Side-chain replacements in a nanobody designed against 3-deoxy-D-manno-octulosonic acid kinase

The starting design is a 119-residue nanobody that sits against a gammaproteobacterial 3-deoxy-D-manno-octulosonic acid kinase, mainly through CDR3.

Target sequence: MAELSQANQYVYFDELLLSENPLQSFDPKFWQVQDKVIGQAHGRGVSWFVRGEQLEMVLRHYYRGGLFGRVIRDQYWYTGNEATRSVAEFMLLRHLHQAGVPVPRPVAAHVVRHGCFYQADILVERIAEARDLVAILQEKTLSDTAWQQVGRAIKKMHCAGVCHTDLNAHNILLDNQNKVWLIDFDKCSIRSNGPWTQMNLSRLQRSLRKEVQRAQILWHEDDWSTLLQGYRE

Starting nanobody: EVQLVESGGGLVQAGGSLRLFCAASGFTFSGLDMAWLRQAPGKRREWVALIVTGDTTGYAKSVKDRFTISRDNAKNTVSLQMNSLKPEDTAIYFCAKNGDGPYNLYASWGQGTQVTVSS

Modelled complex:
């Protein structure tokens, strides 16, 4: 791990994964002029998918909601680098990865200060050849083994003390080797007590039920029992 | 079931034009970011063009100002107008759909349509 400070910028990064200039790699134009953009995804903002020398990555800028979102929707109150959204997510992903949870590797976290406020970006591993559960289940059912593997992945995450505050069918991927991946840990944190593991599982179950109606996925309540078998092993 | 079917490929002389079409079907769509990808023989699949739900478009550097992506949301179709074609544009062209969320690139794609540009 390495860190770099220059002017109002701070970068915390894995130098084995990011061989590119850390100060340039958070600018989408850096990747575009080199013809290294793989694609984009749009929501509140743009996620850039880029091909680095070591791995493919997702570049994300942190956005917030609120009354001032129409003018500036991406500035946060600064209370130190480690408290920033990007560095916090980086550290959480590293914790999960070191605990054996199948998550994208964190590559780099970027903080840009503007007085008492900051903007942030993150680079994380792109899981190549992977599709979310909704896309898969629109085409076919999953095997009992695959559902059990989903359950095992969630169990590992819970054993590492992490509740995925937005656990849903779109945040679980399977790759072309049927490995399960958990993604999108923005605002997630380590928790110490309470019934949060059951509530986290219930959130996923509700997400799957919703997707049956919304996206016509091939999922049944028996599949949930199979997932729980994997979780409880 | 989400299905994407590409058409309109064929053989064309250098300098010529071709228009590709992608028919999309499925139960319910949300977050329709649509893309064209291409794969030349012996090369990896590459991004060509993107159109997002607000009809903002993006292009790879190699095709900018020559190709135009557009869509008809009522018919749930996407097209790619390819002008000033070059032999290096020879590839299988794929229509792709993103999944929901910031990490779900190219969750579904079709079987592709062959474009061959002769010199």

Numbering is sequential along each chain and follows no antibody scheme. CDR3 lies along the target strand running from Ile38 to His42 and reaches across to target Arg60, Asp132 and His170. Binder Asp33, Leu50 and Val52 meet the same strand, while framework Trp47 rests on target Val37. All structures and binding changes here come from computational predictions, and none is measured. Each variant is compared with the reference, meaning the best design so far.

Thr28Ala, in CDR1, is predicted to be tolerated, ranking about level with the start. Neither threonine nor alanine keeps a steady contact with the target, so there is probably little to gain or lose. The reference keeps Thr28.

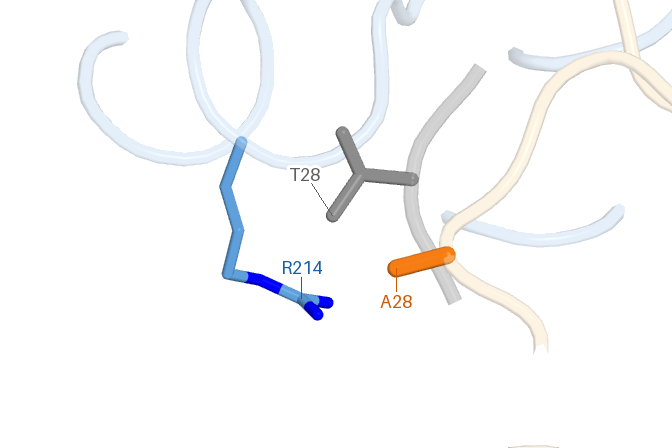
Thr28Ala is shown with target Arg214, with the old side chain in gray, the new one in orange and the target in blue. The close-ups each come from a single predicted structure, whose polar contacts are dashed; the discussion ignores those that don't recur across predictions.

Asn104Val, in CDR3, is predicted to be severely damaging. The asparagine lies against target Asp132 and hydrogen-bonds to the backbone of target His170, in a loop. With valine, the nanobody has no reliable placement. A branched hydrocarbon cannot make that bond, which may be why.

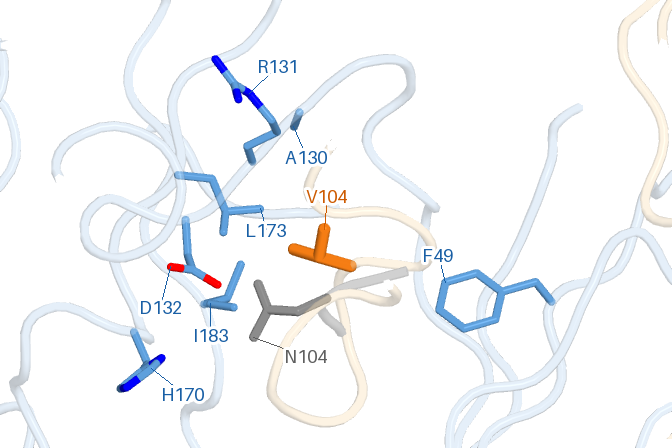
Asn104Val is shown among target residues including Asp132, His170 and Leu173.

Further along CDR3, Ala107Ile is predicted to be very harmful. Ala107 hydrogen-bonds through its backbone to target Arg131. Isoleucine has the same backbone, yet its complex cannot be modelled with confidence, suggesting that the larger side chain obstructs a close approach.

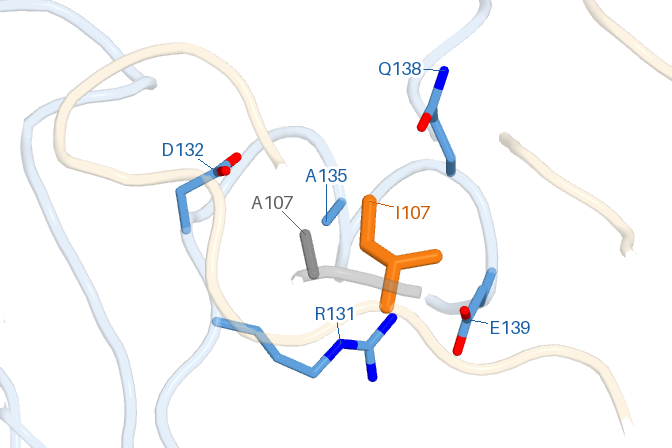
Ala107Ile is laid onto the reference pose beside target Arg131, Ala135 and Glu139.

The CDR3 replacement Asn98Arg is predicted to be highly damaging. Asn98 hydrogen-bonds to the backbone of target Gln40, whereas the arginine variant finds no dependable binding position. A long, charged side chain may be unable to meet the strand as the neutral amide does.

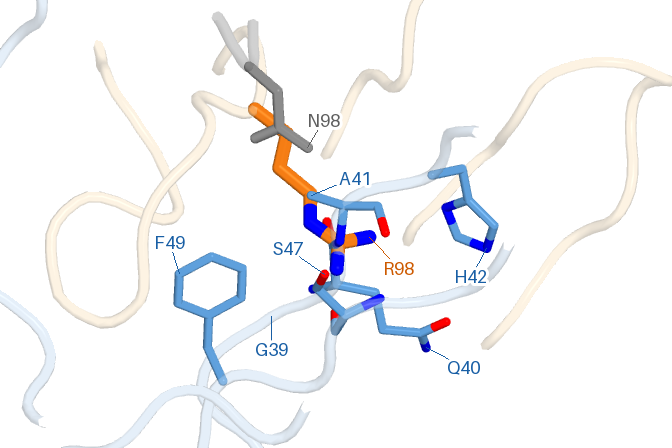
Asn98Arg is overlaid on the reference pose near target Gly39, Gln40, Ala41 and His42.

Asp100Asn, also in CDR3, is predicted to be strongly harmful. The aspartate touches and hydrogen-bonds to target His170 and forms a salt bridge with target Arg214, on a helix. Asparagine keeps the shape but removes the charge, and the binding geometry becomes uncertain. The salt bridge is a tempting explanation, though one replacement cannot establish it.

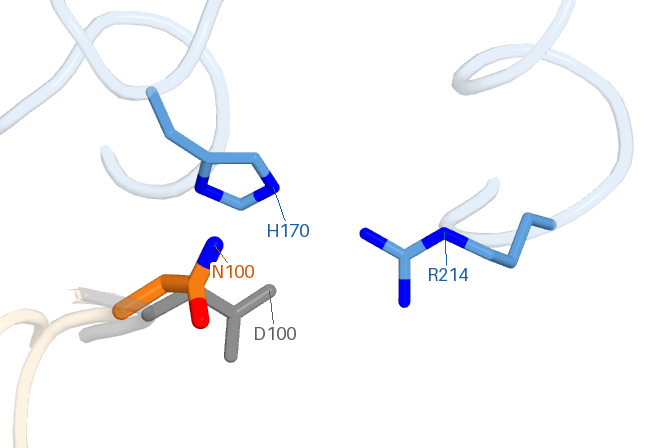
Asp100Asn is shown with target His170 and Arg214.

Asn104Lys is predicted to be very damaging. Lysine could in principle pair with target Asp132, but no convincing complex emerges. As with valine, the short amide that bonds to the target His170 backbone is gone, and a complementary charge apparently does not compensate. The start remains the reference.

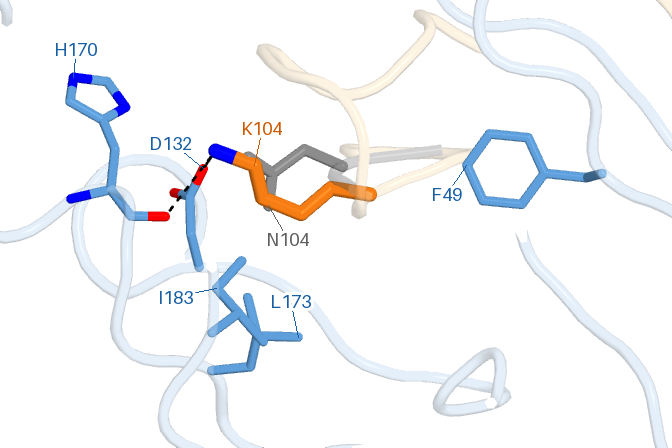
Asn104Lys is shown with target Phe49, Asp132, His170, Leu173 and Ile183.

Asp100Lys is predicted to be strongly advantageous and becomes the reference. Lysine still rests against target His170, but it gives up the hydrogen bond and puts a positive charge near target Arg214, where the salt bridge was. Binder Asp33 also loses a hydrogen bond to target His42, keeping the one to its backbone. These contacts do not explain the gain. The result does show that the model needs no negative charge here, so charge loss alone cannot account for Asp100Asn.

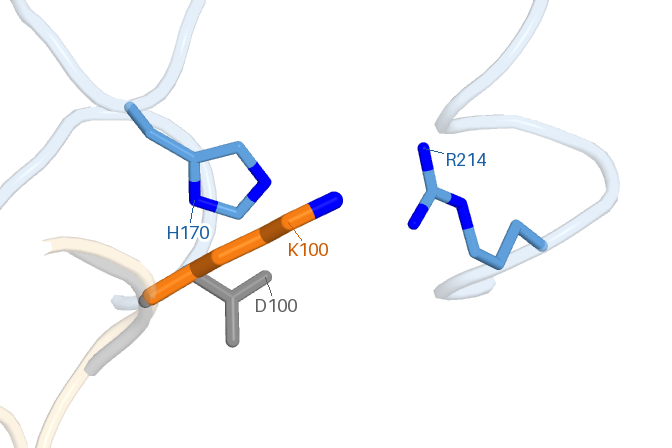
Asp100Lys is shown beside target His170 and Arg214.

Next door, Gly99Arg is predicted to be severely harmful. Gly99 only grazes target Asp132, and with arginine the nanobody cannot be placed reliably. CDR3 may need the small size of glycine here, or its unusual backbone freedom.

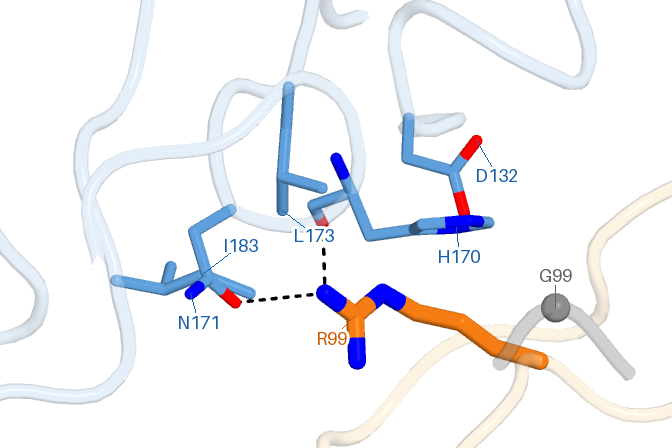
Gly99Arg is shown near target Asp132, His170 and Asn171.

Pro102Thr, in the middle of CDR3, is predicted to be highly damaging. The proline backbone hydrogen-bonds to target Ser47, in a strand. Threonine could offer the same carbonyl, but the variant has no well-defined pose. The proline ring plausibly holds the loop in the shape that this bond requires.

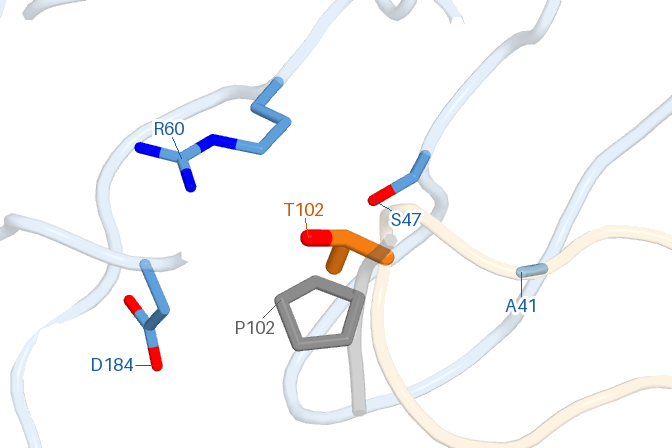
Pro102Thr is shown with target Ala41, Ser47, Arg60 and Asp184.

Ala107Trp is predicted to be very harmful. Where alanine makes its backbone bond to target Arg131, tryptophan leaves no trustworthy complex to inspect. Branched and aromatic side chains both fare badly here, which points to limited room.

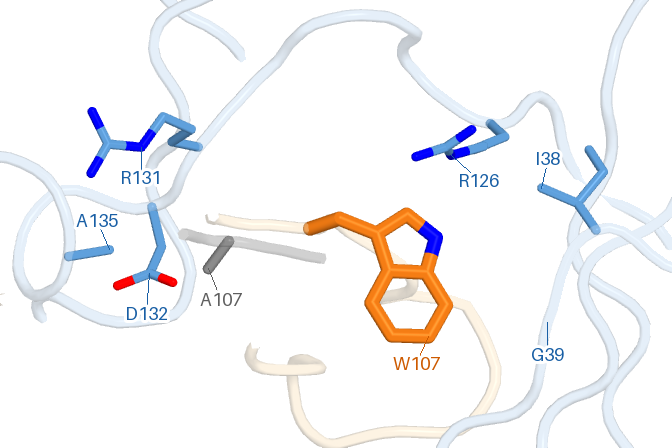
Ala107Trp is laid onto the reference pose near target Ile38, Arg126 and Arg131.

In CDR1, Asp33Asn is predicted to be harmful, though less drastically. The aspartate hydrogen-bonds to the backbone of target His42, a residue that asparagine merely brushes. Elsewhere, binder Trp47, Leu50 and Tyr103 gain contacts with target Gly39, His42 and Glu89 respectively, while binder Val2 leaves target Gln138 and Tyr103 leaves target Ile183. The cost could come from the lost bond or this wider shift. Asp33 stays.

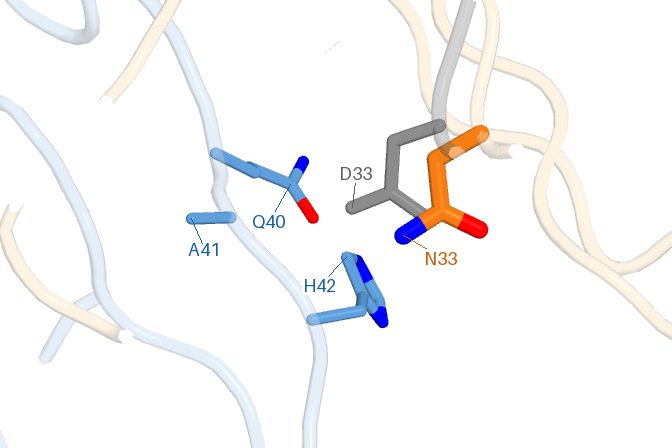
Asp33Asn is shown against target Gln40, Ala41 and His42.

Asn104Tyr is predicted to be severely damaging. The tyrosine lies against target Ala130, Arg131, Asp132 and Leu173 and hydrogen-bonds to Asp132, while binder Trp47 and Tyr103 pick up contacts too. However, the bond to the target His170 backbone disappears, as do those from binder Asp33 to target His42 and from binder Pro102 to target Ser47. The ring seems to make its contacts at the expense of the surrounding fit. All three replacements suggest that this spot suits a compact amide.

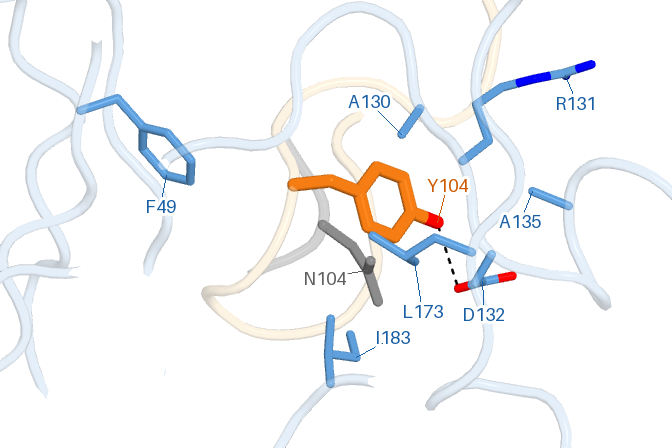
Asn104Tyr is shown among target residues including Ala130, Arg131, Asp132 and Leu173.

Tyr103Leu, in CDR3, is predicted to be strongly harmful. Tyr103 nestles against target Val58, Arg60, Val124, Ile183 and Asp184 and hydrogen-bonds to Arg60. Leucine gives no credible pose. This partly greasy, partly charged pocket probably favors a broad ring with a polar tip, and leucine supplies neither.

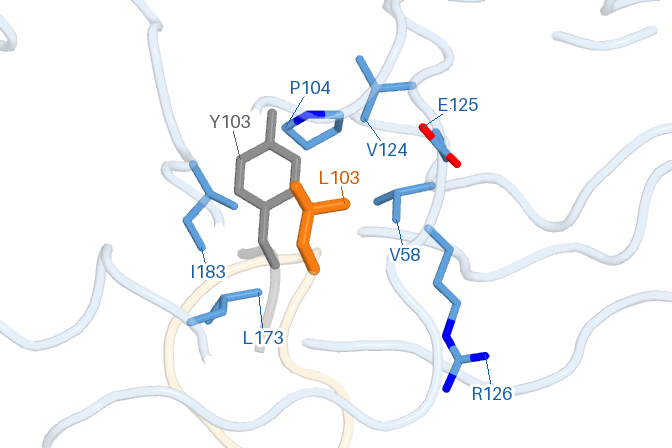
Tyr103Leu is shown near target Val58, Val124 and Ile183.

Leu32Tyr, in CDR1, is predicted to be helpful, making Asp100Lys + Leu32Tyr the reference. Leucine has no steady target contact, and tyrosine only just reaches target Gln138 and Ala215. Binder Lys97 gains a hydrogen bond to that helical Gln138, and binder Trp47 settles onto target Gly39 and Gln40. Binder Lys100 is no longer close to target Arg214, although binder Asp33 loses its bond to the target His42 backbone. The benefit may therefore be indirect, through the way the nanobody sits.

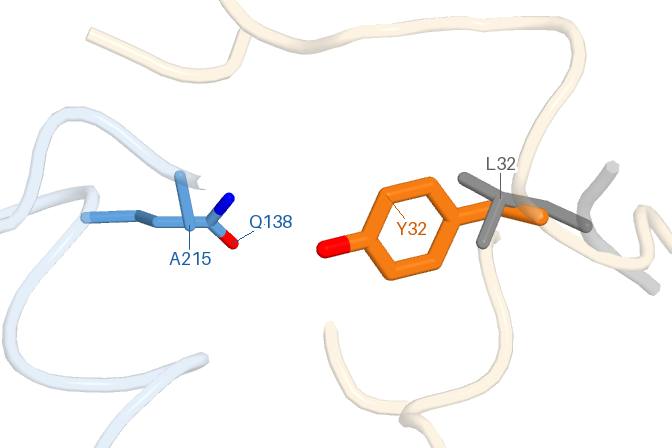
Leu32Tyr is shown with target Gln138 and Ala215.

In CDR2, Val52Ser is predicted to be advantageous and joins the reference. Both side chains lie against target His42. With serine, binder Asp33 regains its bond to the His42 backbone, binder Thr56 comes into contact with the same histidine, and binder Trp47 reaches target Ile38. A smaller, polar residue may let its neighbors close in on the strand.

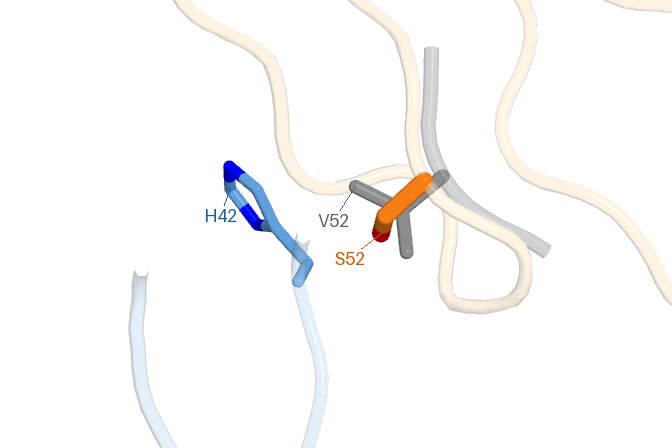
Val52Ser is shown beside target His42.

Asn98Gln is predicted to be harmless, with no clear gain, so Asn98 stays. Glutamine preserves the hydrogen bond to the backbone of target Gln40. Some contacts shift elsewhere, with binder Val2 reaching target Glu139 and binder Tyr103 leaving target Ile183. Set beside the arginine result, this suggests that the site accepts a little extra length if the neutral amide remains.

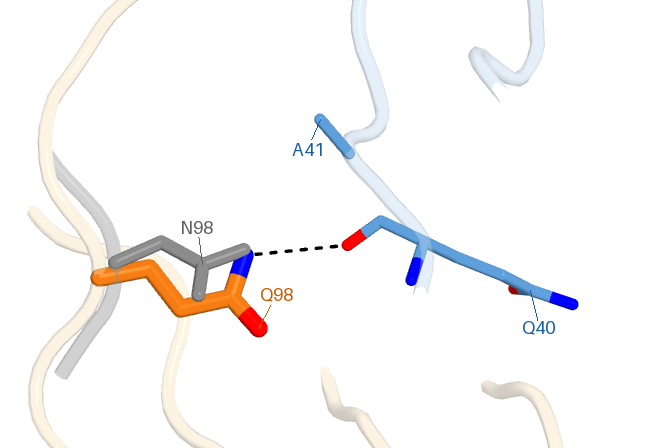
Asn98Gln is shown with target Gln40 and Ala41.

The CDR2 replacement Thr56Gln is predicted to be tolerated, ranking about level with the reference, and is not carried forward. Threonine rests against target His42, whereas glutamine hydrogen-bonds to it, in what appears to be an even trade.

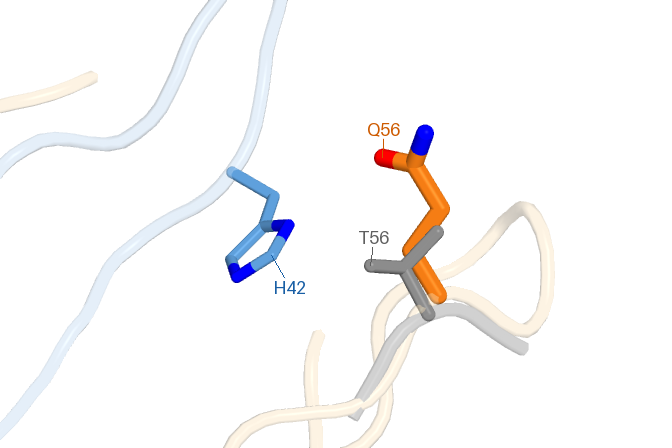
Thr56Gln is shown next to target His42.

The best design overall is Leu32Tyr + Val52Ser + Asp100Lys. It has a confidently modelled interface and is predicted to bind far better than the start.

Final nanobody: EVQLVESGGGLVQAGGSLRLFCAASGFTFSGYDMAWLRQAPGKRREWVALISTGDTTGYAKSVKDRFTISRDNAKNTVSLQMNSLKPEDTAIYFCAKNGKGPYNLYASWGQGTQVTVSS

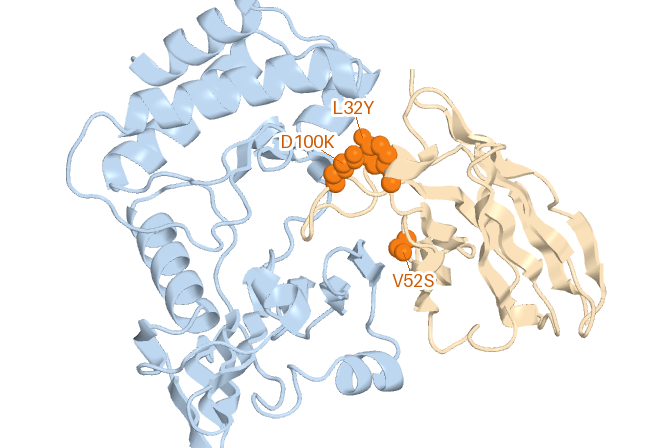
The whole final complex is shown with the target in pale blue, the binder in pale orange and the Leu32Tyr + Val52Ser + Asp100Lys side chains as orange spheres.

Against this target, the predictions favor an interface carried by CDR3. They prefer tyrosine at binder position 103 for the pocket around target Arg60, asparagine at 104 for the target His170 backbone, and a neutral amide at 98 for the target Gln40 backbone. Binder Gly99, Pro102 and Ala107 appear to preserve the loop's shape and clearance. Binder Trp47, Leu50, Leu105 and Tyr106 line the target strand, though no variant tests them.

Around that core, the predictions favor lysine at binder position 100, even though it lies near target Arg214 again in the final model, along with tyrosine at 32. Facing target His42, they prefer aspartate at 33 and a small serine at 52, with some latitude at 56. They disfavor bulk at 99 or 107, arginine at 98, asparagine at 33 or 100, and trading the backbone-binding amide at 104 for a hydrophobic, positively charged or aromatic side chain.